The target was a TM2 domain-containing protein from an unclassified Alistipes, with the sequence: MFLACNADKFEPAALVSIKEQLERMSDDQIVALASVNYTDPTLILVIAILLGWERLFLNDIALGILKILTCYGFGIWWLIDIFTATGRAKQYNYRRFQSTAAMLR

The starting design was a 72-residue minibinder: SPEEEEAKAIEKEVLAEIFKAAFKVHIAKMFGGLKKAVKKAKKAAKKLKKKAKKSPKAQLYVDLLEFSLNLN

This is the structural model for those sequences.
Amino acid sequence: MFLACNADKFEPAALVSIKEQLERMSDDQIVALASVNYTDPTLILVIAILLGWERLFLNDIALGILKILTCYGFGIWWLIDIFTATGRAKQYNYRRFQSTAAMLR
Amino acid sequence: SPEEEEAKAIEKEVLAEIFKAAFKVHIAKMFGGLKKAVKKAKKAAKKLKKKAKKSPKAQLYVDLLEFSLNLN
């Protein structure tokens, strides 16, 4: 089911909201929400650590480019982004869930 | 399953080593010794490749480490 396959891709508070929303949806709507390709927060973390390019995968293009062009803020911006990467990936996933759910109304 | 648990343990071990290597490389970028740090990290990556054989995710992470080191 949706939650069994995707629980690790969302914050715990978001999982509660998702469960409540899914309880009010048809099977067709749930299939549509499950068809969204949610990003893997661990992979985003690895990309952040190794390349510092994770913002580009989370649709934060302007700041992603600026981070690269400023040489990762002499390492400080890179370090901050590592500690926030998994949270940002989960928040990005929830925005995609909510955007798709809004379209299905 | 025992295979999935082994693969997850390998992933966690590989992630920890990747973080150590990346941190050392980034410190070297700020303070010097980048060529030495990259050489050490490439050596560690070869050892990690052997550990990662049983986990496709760990293999992907090691491949990304090697890719990033070759950019330096």
């Amino acid at each position: 089911m949706f939650l069994a396959c995707n629980a690790d891709k969302f914050e715990p508070a978001a999982l509660v909201s998702i469960k409540e929303q899914l309880e009010r949806m048809s099977d067709d709507q749930i299939v549509a929400l499950a068809s969204v390709n949610y990003t893997d927060p661990t992979l985003i973390l690895v990309i952040a650590i190794l390349l510092g390019w994770e913002r580009l995968f989370l649709n934060d293009i302007a700041l992603g480019i600026l981070k690269i062009l400023t040489c990762y803020g002499f390492g400080i911006w890179w370090l901050i982004d590592i500690f926030t990467a998994t949270g940002r990936a989960k928040q990005y996933n929830y925005r995609r869930f909510q955007s798709t759910a809004a379209m299905l109304r | 399953s025992p295979e999935e648990e082994e693969a997850k343990a390998i992933e966690k071990e590989v992630l920890a080593e990747i973080f150590k290597a990346a941190f050392k490389v980034h410190i070297a970028k700020m303070f010097g010794g980048l060529k030495k740090a990259v050489k050490k990290a490439k050596k560690a990556a070869k050892k990690l490749k052997k550990k990662a054989k049983k986990s496709p995710k760990a293999q992907l992470y090691v491949d990304l480490l090697e890719f990033s080191l070759n950019l330096n």

The site was a largely hydrophobic helical surface, formed by target residues T42, L43, V46, I49, L50, L51, W53 and W78, with D40 in an adjoining loop. From helix 1 of the binder, L15, I18 and F19 lay against target T42, L50 and I49, respectively, while F23 and H26 met target W78. Helix 3 contributed the nonpolar contacts of L60, Y61, L65, F67, S68 and L71, and a salt bridge from K57 to target D40.

All structures were modelled, and every outcome is a prediction drawn from the computed interface rather than a measurement. Each variant was built on, and compared with, the best design available at that point, termed the working design.

The variant M30F/L64F was predicted to be strongly deleterious. Binder M30 had only grazed target F74, and L64 had lightly touched target L43, V46 and L50. Larger aromatic rings might have filled out these loose contacts, but no reliable complex was obtained. Crowding was a plausible cause, although it could not be assigned to either position.

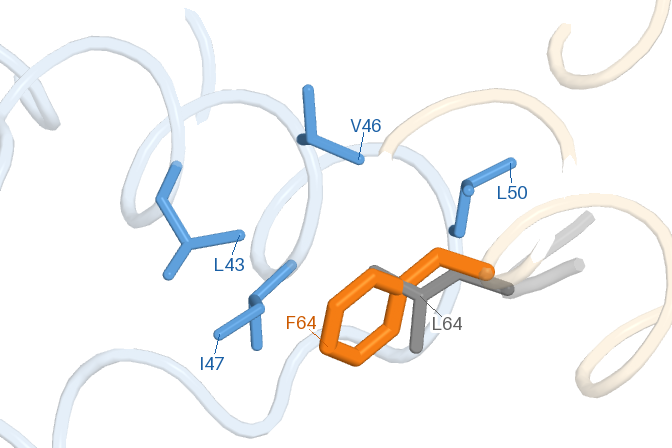
L64F beside target L43, V46, I47 and L50, with the old side chain in gray, the new one in orange and target residues in blue. Throughout, dashed lines are the polar contacts of just the one model drawn; the text counts only contacts that most of the models share.

I18E/F23W was predicted to be severely damaging. Binder I18 had rested on target L50 and F23 on target W78, and the variant could not be placed with confidence. A carboxylate is costly to bury against leucine, which made I18E a reasonable suspect, but the bulkier ring at position 23 may also have contributed.

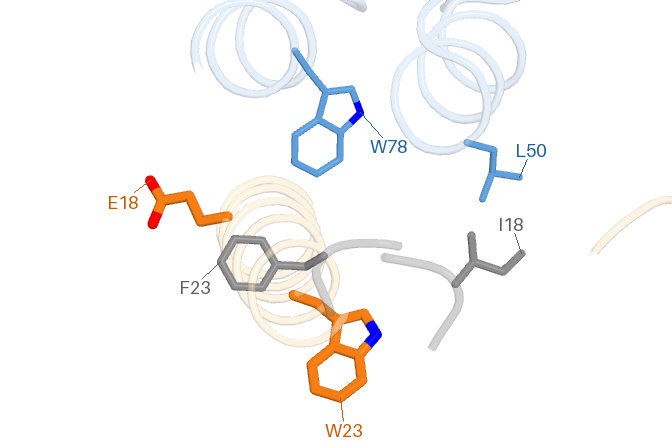
I18E/F23W laid onto the earlier design's pose, with target L50 and W78.

For L65F/S68E, the predicted effect was highly deleterious. Both original binder residues had contacted target L50, and with their replacement the model lost a well-defined pose. Added bulk and a negative charge had arrived around the same nonpolar side chain, and either could have disturbed the fit.

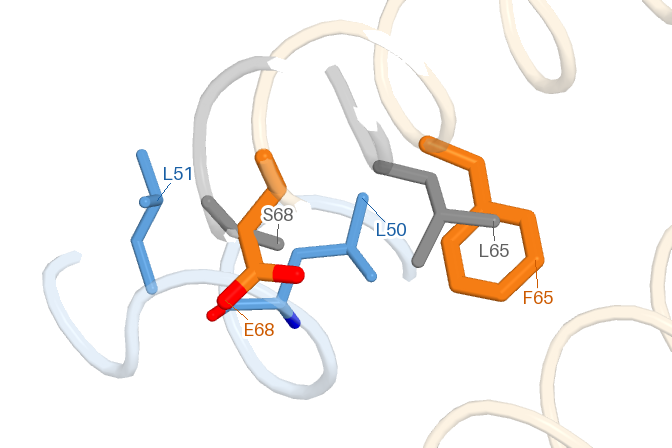
L65F/S68E near target L50 and L51.

F23W/L71K was predicted to be damaging. Binder W23 kept the contact with target W78 and also reached L79, while K71 lay against target W53 as the leucine had. The retained contacts did not explain the decline, though a charged lysine may have covered the indole less favorably. Since W23 was compatible with a defined pose here, glutamate became the likelier cause of the collapse in I18E/F23W.

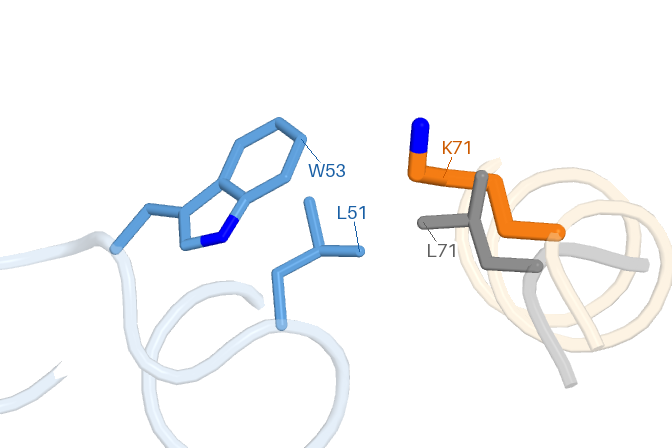
L71K next to target L51 and W53.

Y61Q/L64M was predicted to carry a heavily deleterious effect. The ring of binder Y61 had spanned target T42, L43 and V46, next to the light contacts of L64. Glutamine offers no comparable flat surface, and the flexible methionine apparently did not compensate, as no dependable binding mode emerged.

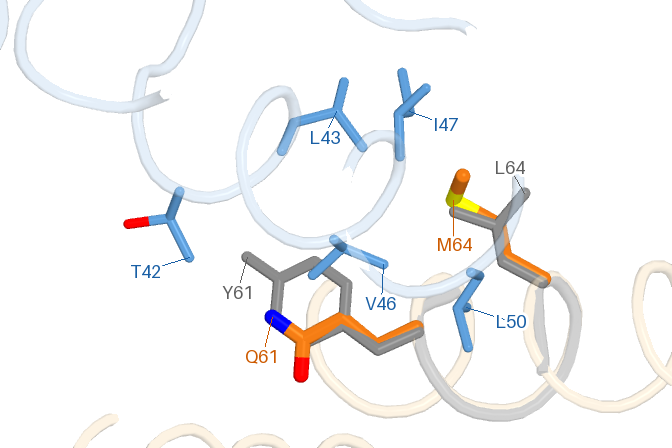
Y61Q/L64M with target T42, L43, V46, I47 and L50.

The pair F23Y/K57Y was predicted to be very damaging. It added a hydroxyl to the binder ring that had met target W78 and removed the charge that had paired with target D40. The position of the binder became uncertain, so the cost of losing the salt bridge could not be separated from that of accommodating the tyrosines.

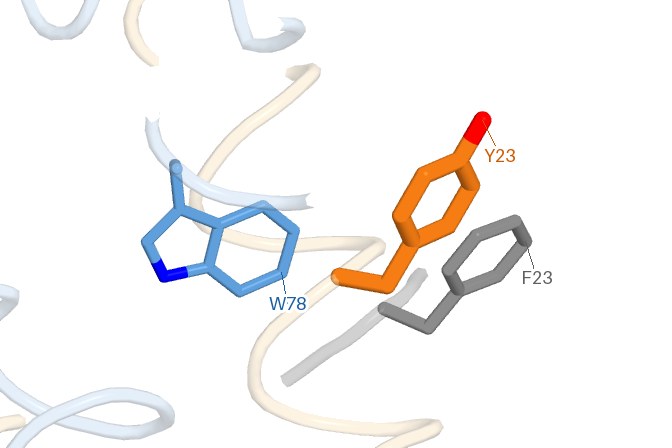
F23Y alongside target W78.

The single substitution I27G was predicted to be beneficial. Neither isoleucine nor glycine at this helix 1 position made a persistent contact with the target, but binder F19 gained one with target L45. The effect was therefore probably indirect, perhaps a small resettling of the helix once the branched side chain was gone. This variant became the working design.

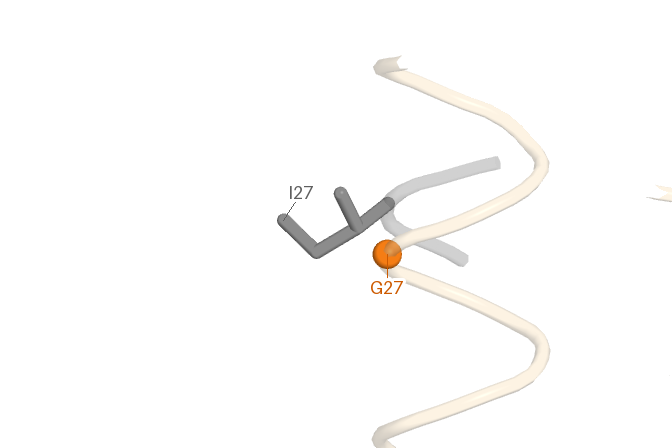
I27G, with no target residue close enough to be drawn.

F67Y was predicted to be neutral. Binder Y67 lay on target L51 and W53 just as the phenylalanine had, suggesting that the shared ring supplied the contact and the hydroxyl added little. The working design retained F67.

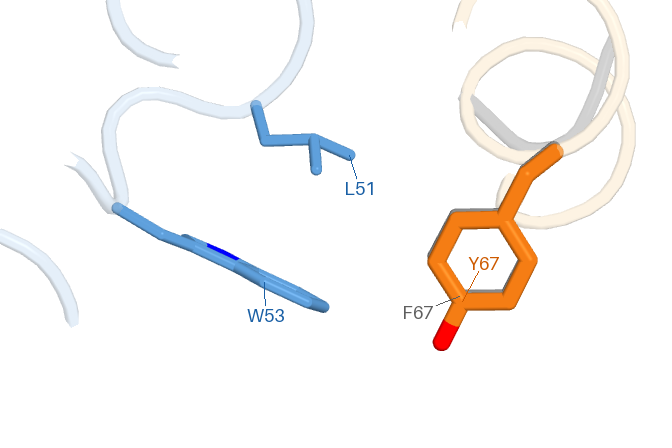
F67Y against target L51 and W53.

L60Q/L64V was predicted to be advantageous. Binder Q60 preserved the contact with target L43. Whereas L64 had only brushed the surface, V64 packed against target V46, I47, L50 and L51, so the shorter side chain may have let helix 3 sit more closely, though it was not tested alone.

The surrounding contacts also shifted. Binder Y61 gained a hydrogen bond to target D40, K57 exchanged target D40 for D8 as its salt-bridge partner, and L15 engaged target T42. Binder F19 and F23 lost their contacts with target L45 and W78, respectively. Both substitutions joined I27G in the working design.

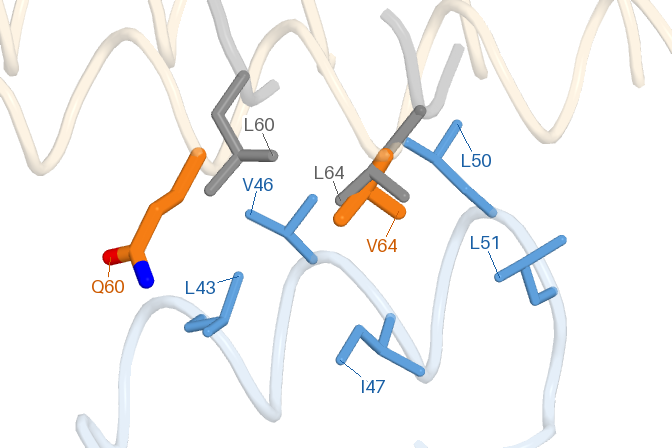
L60Q/L64V among target L43, V46, I47, L50 and L51.

With Q60R/L65H, the prediction was sharply deleterious. Binder Q60 had lain on target L43 and L65 on target L50, and the variant yielded no trustworthy arrangement of the chains. A long cationic side chain and a polar imidazole were probably poor partners for these leucines, although their separate effects were unresolved.

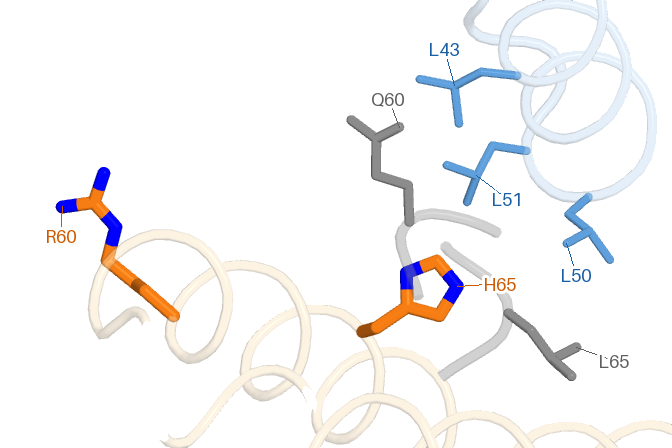
Q60R/L65H laid onto the earlier design's pose, with target L43, L50 and L51.

E4A/N72Q was predicted to be beneficial. Binder position 4, early in helix 1, and position 72, in the terminal loop, had no stable contact with the target before or after. Alanine favors helix formation and might have steadied the binder, but the contacts offered no explanation. The pair was carried into the working design.

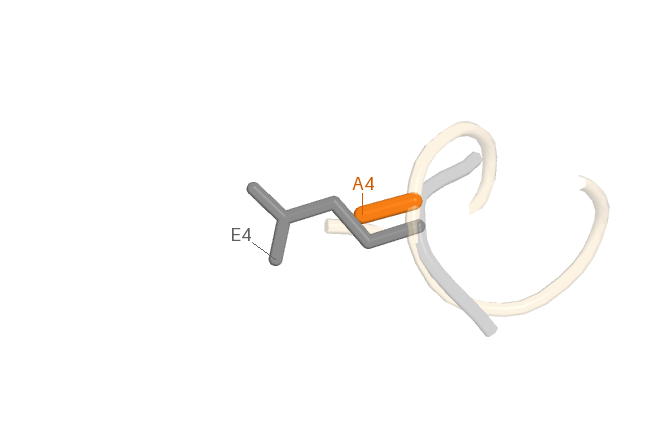
E4A, with no target residue near enough to be shown.

S68P was predicted to be profoundly damaging. Binder S68 had fitted against target L50 and L51, and proline left the complex without a credible pose. Proline lacks the amide hydrogen needed for helical hydrogen bonding, so it probably distorted helix 3 where F67 and L71 were presented to target W53.

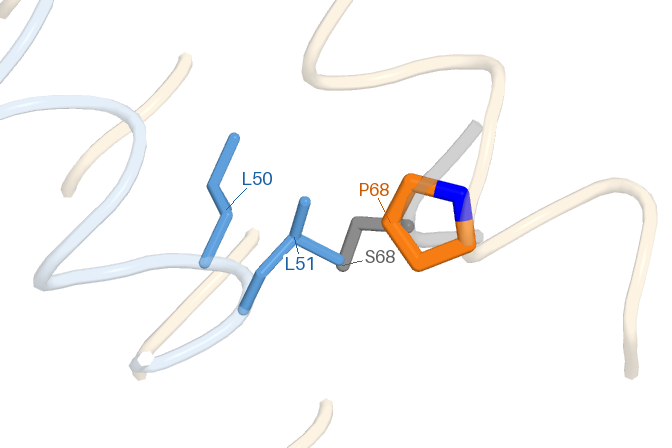
S68P beside target L50 and L51.

L15M/Y61I was predicted to be strongly deleterious. Binder M15 contacted target L45 and V46 in place of T42. I61 kept only target V46, giving up the tyrosine's contacts with T42 and L43 and its hydrogen bond to D40. Binder Q60 and V64 lost target L43 and I47, respectively, and H26 lost a hydrogen bond that it made to the backbone of target I49 in the working design. Binder K57 returned to target D40 and touched T42, but this did not make up for what appeared to be a general loosening of the interface.

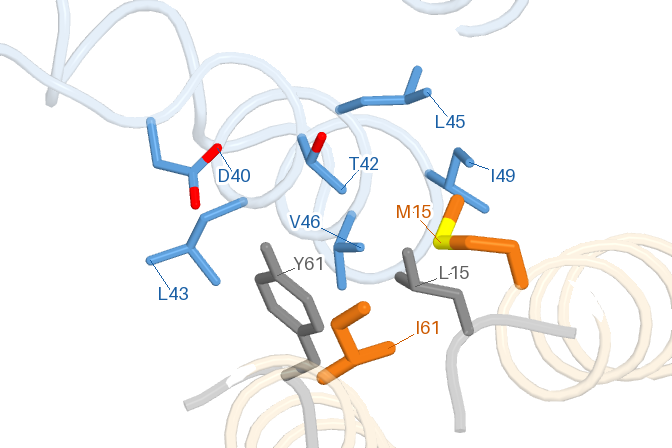
L15M/Y61I with target D40, T42, L43, L45, V46 and I49.

On its own, L65I was predicted to be severely damaging. Binder L65 had packed on target L50, and its isomer gave no reliable pose. Because size and hydrophobicity were essentially unchanged, shape was the likely cause: isoleucine branches nearer the backbone and may not have reached the target in the same way.

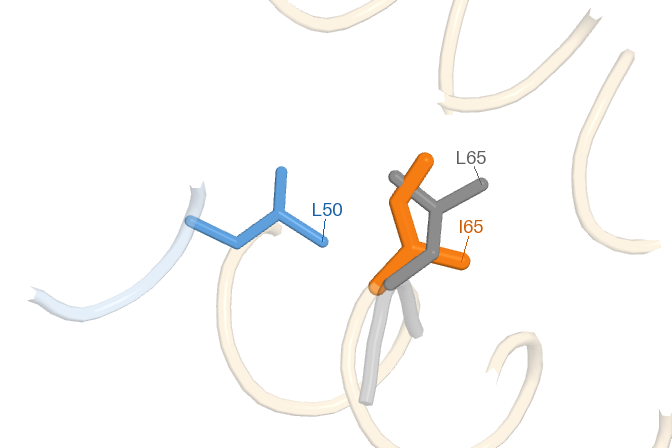
L65I next to target L50.

The predicted effect of Q60E/Y61V was highly deleterious. Binder Q60 had contacted target L43, while Y61 had covered target T42, L43 and V46 and hydrogen-bonded to D40. The variant had no well-determined placement. Valine could supply neither the ring nor the hydroxyl, and glutamate brought a charge to a nonpolar contact not far from the acidic D40, so both may have contributed.

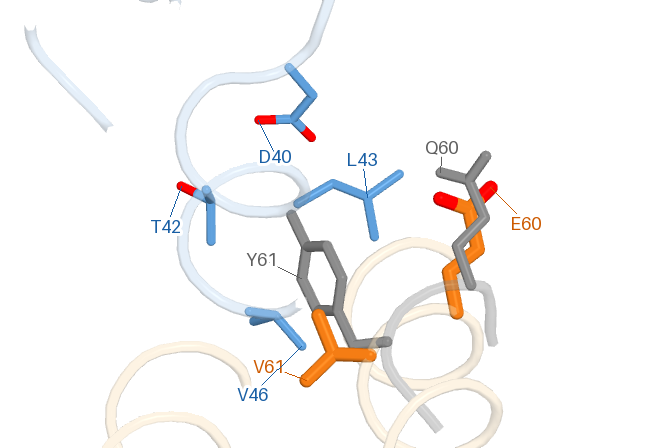
Q60E/Y61V near target D40, T42, L43 and V46.

L65F/F67L was predicted to be damaging. Binder F65 still met target L50, and L67 still met target L51 and W53. However, binder L15 lost target T42, and the hydrogen bond from H26 to the target I49 backbone disappeared. Moving the aromatic bulk along helix 3 may thus have displaced helix 1, even though the local partners were preserved.

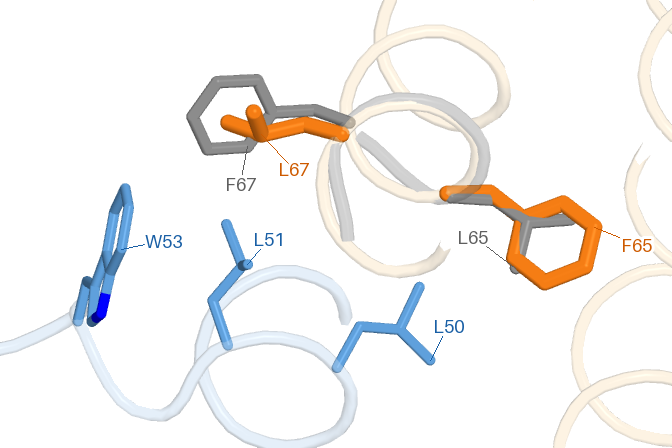
L65F/F67L against target L50, L51 and W53.

L15R was predicted to be strongly deleterious. Binder L15 had rested on target T42, and with arginine the model no longer settled on a binding mode. The long, charged side chain was presumably difficult to accommodate where a compact hydrophobic one had fitted.

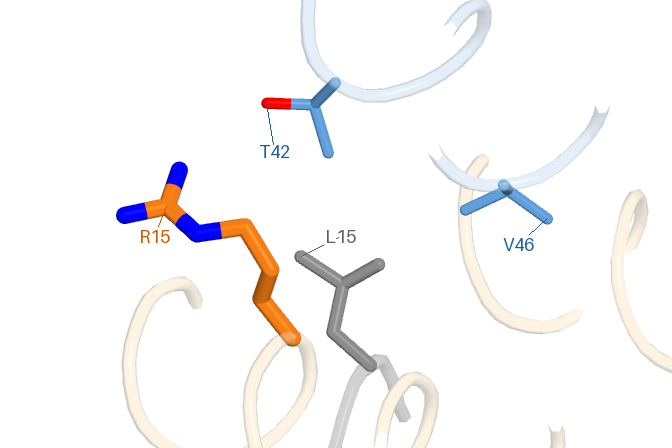
L15R beside target T42 and V46.

The best design overall combined E4A, I27G, L60Q, L64V and N72Q. It had a confidently modelled interface and was predicted to be a large improvement on the start: SPEAEEAKAIEKEVLAEIFKAAFKVHGAKMFGGLKKAVKKAKKAAKKLKKKAKKSPKAQQYVDVLEFSLNLQ

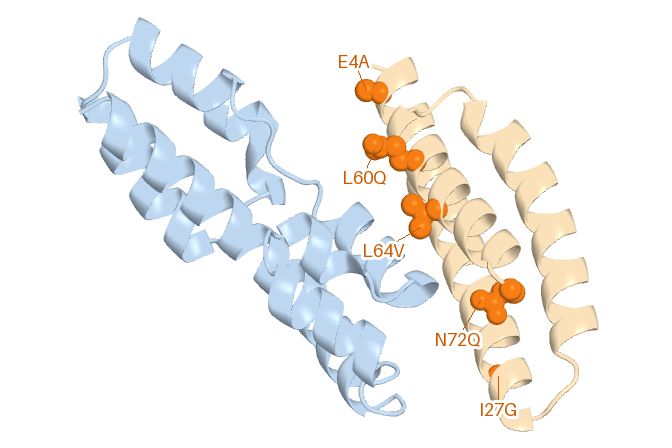
The whole final complex, with the target in pale blue, the binder in pale orange and the side chains that differ from the start as orange spheres.

Taken together, the predictions favored a closely fitted, mostly nonpolar face on binder helix 3. Tyrosine at position 61 covered target T42, L43 and V46 and hydrogen-bonded to D40, and every variant replacing it fared far worse, though each carried a second substitution. A compact valine at 64 suited target V46, I47 and L50, in company with an uncharged glutamine at 60 on target L43. Target L50 was best served by leucine at 65, where even isoleucine was disfavored, and by a small serine at 68. Around target L51 and W53, the models accepted phenylalanine or tyrosine at 67, with leucine retained at 71.

On helix 1, the preferred arrangement placed L15 on target T42, F19 on target I49, and H26 on target W78 with a hydrogen bond to the I49 backbone. Glycine at 27 and the A4/Q72 pair helped without steady target contact. The predictions argued against charges facing the hydrophobic surface, proline at 68 and, less certainly, added bulk at 64 or 65.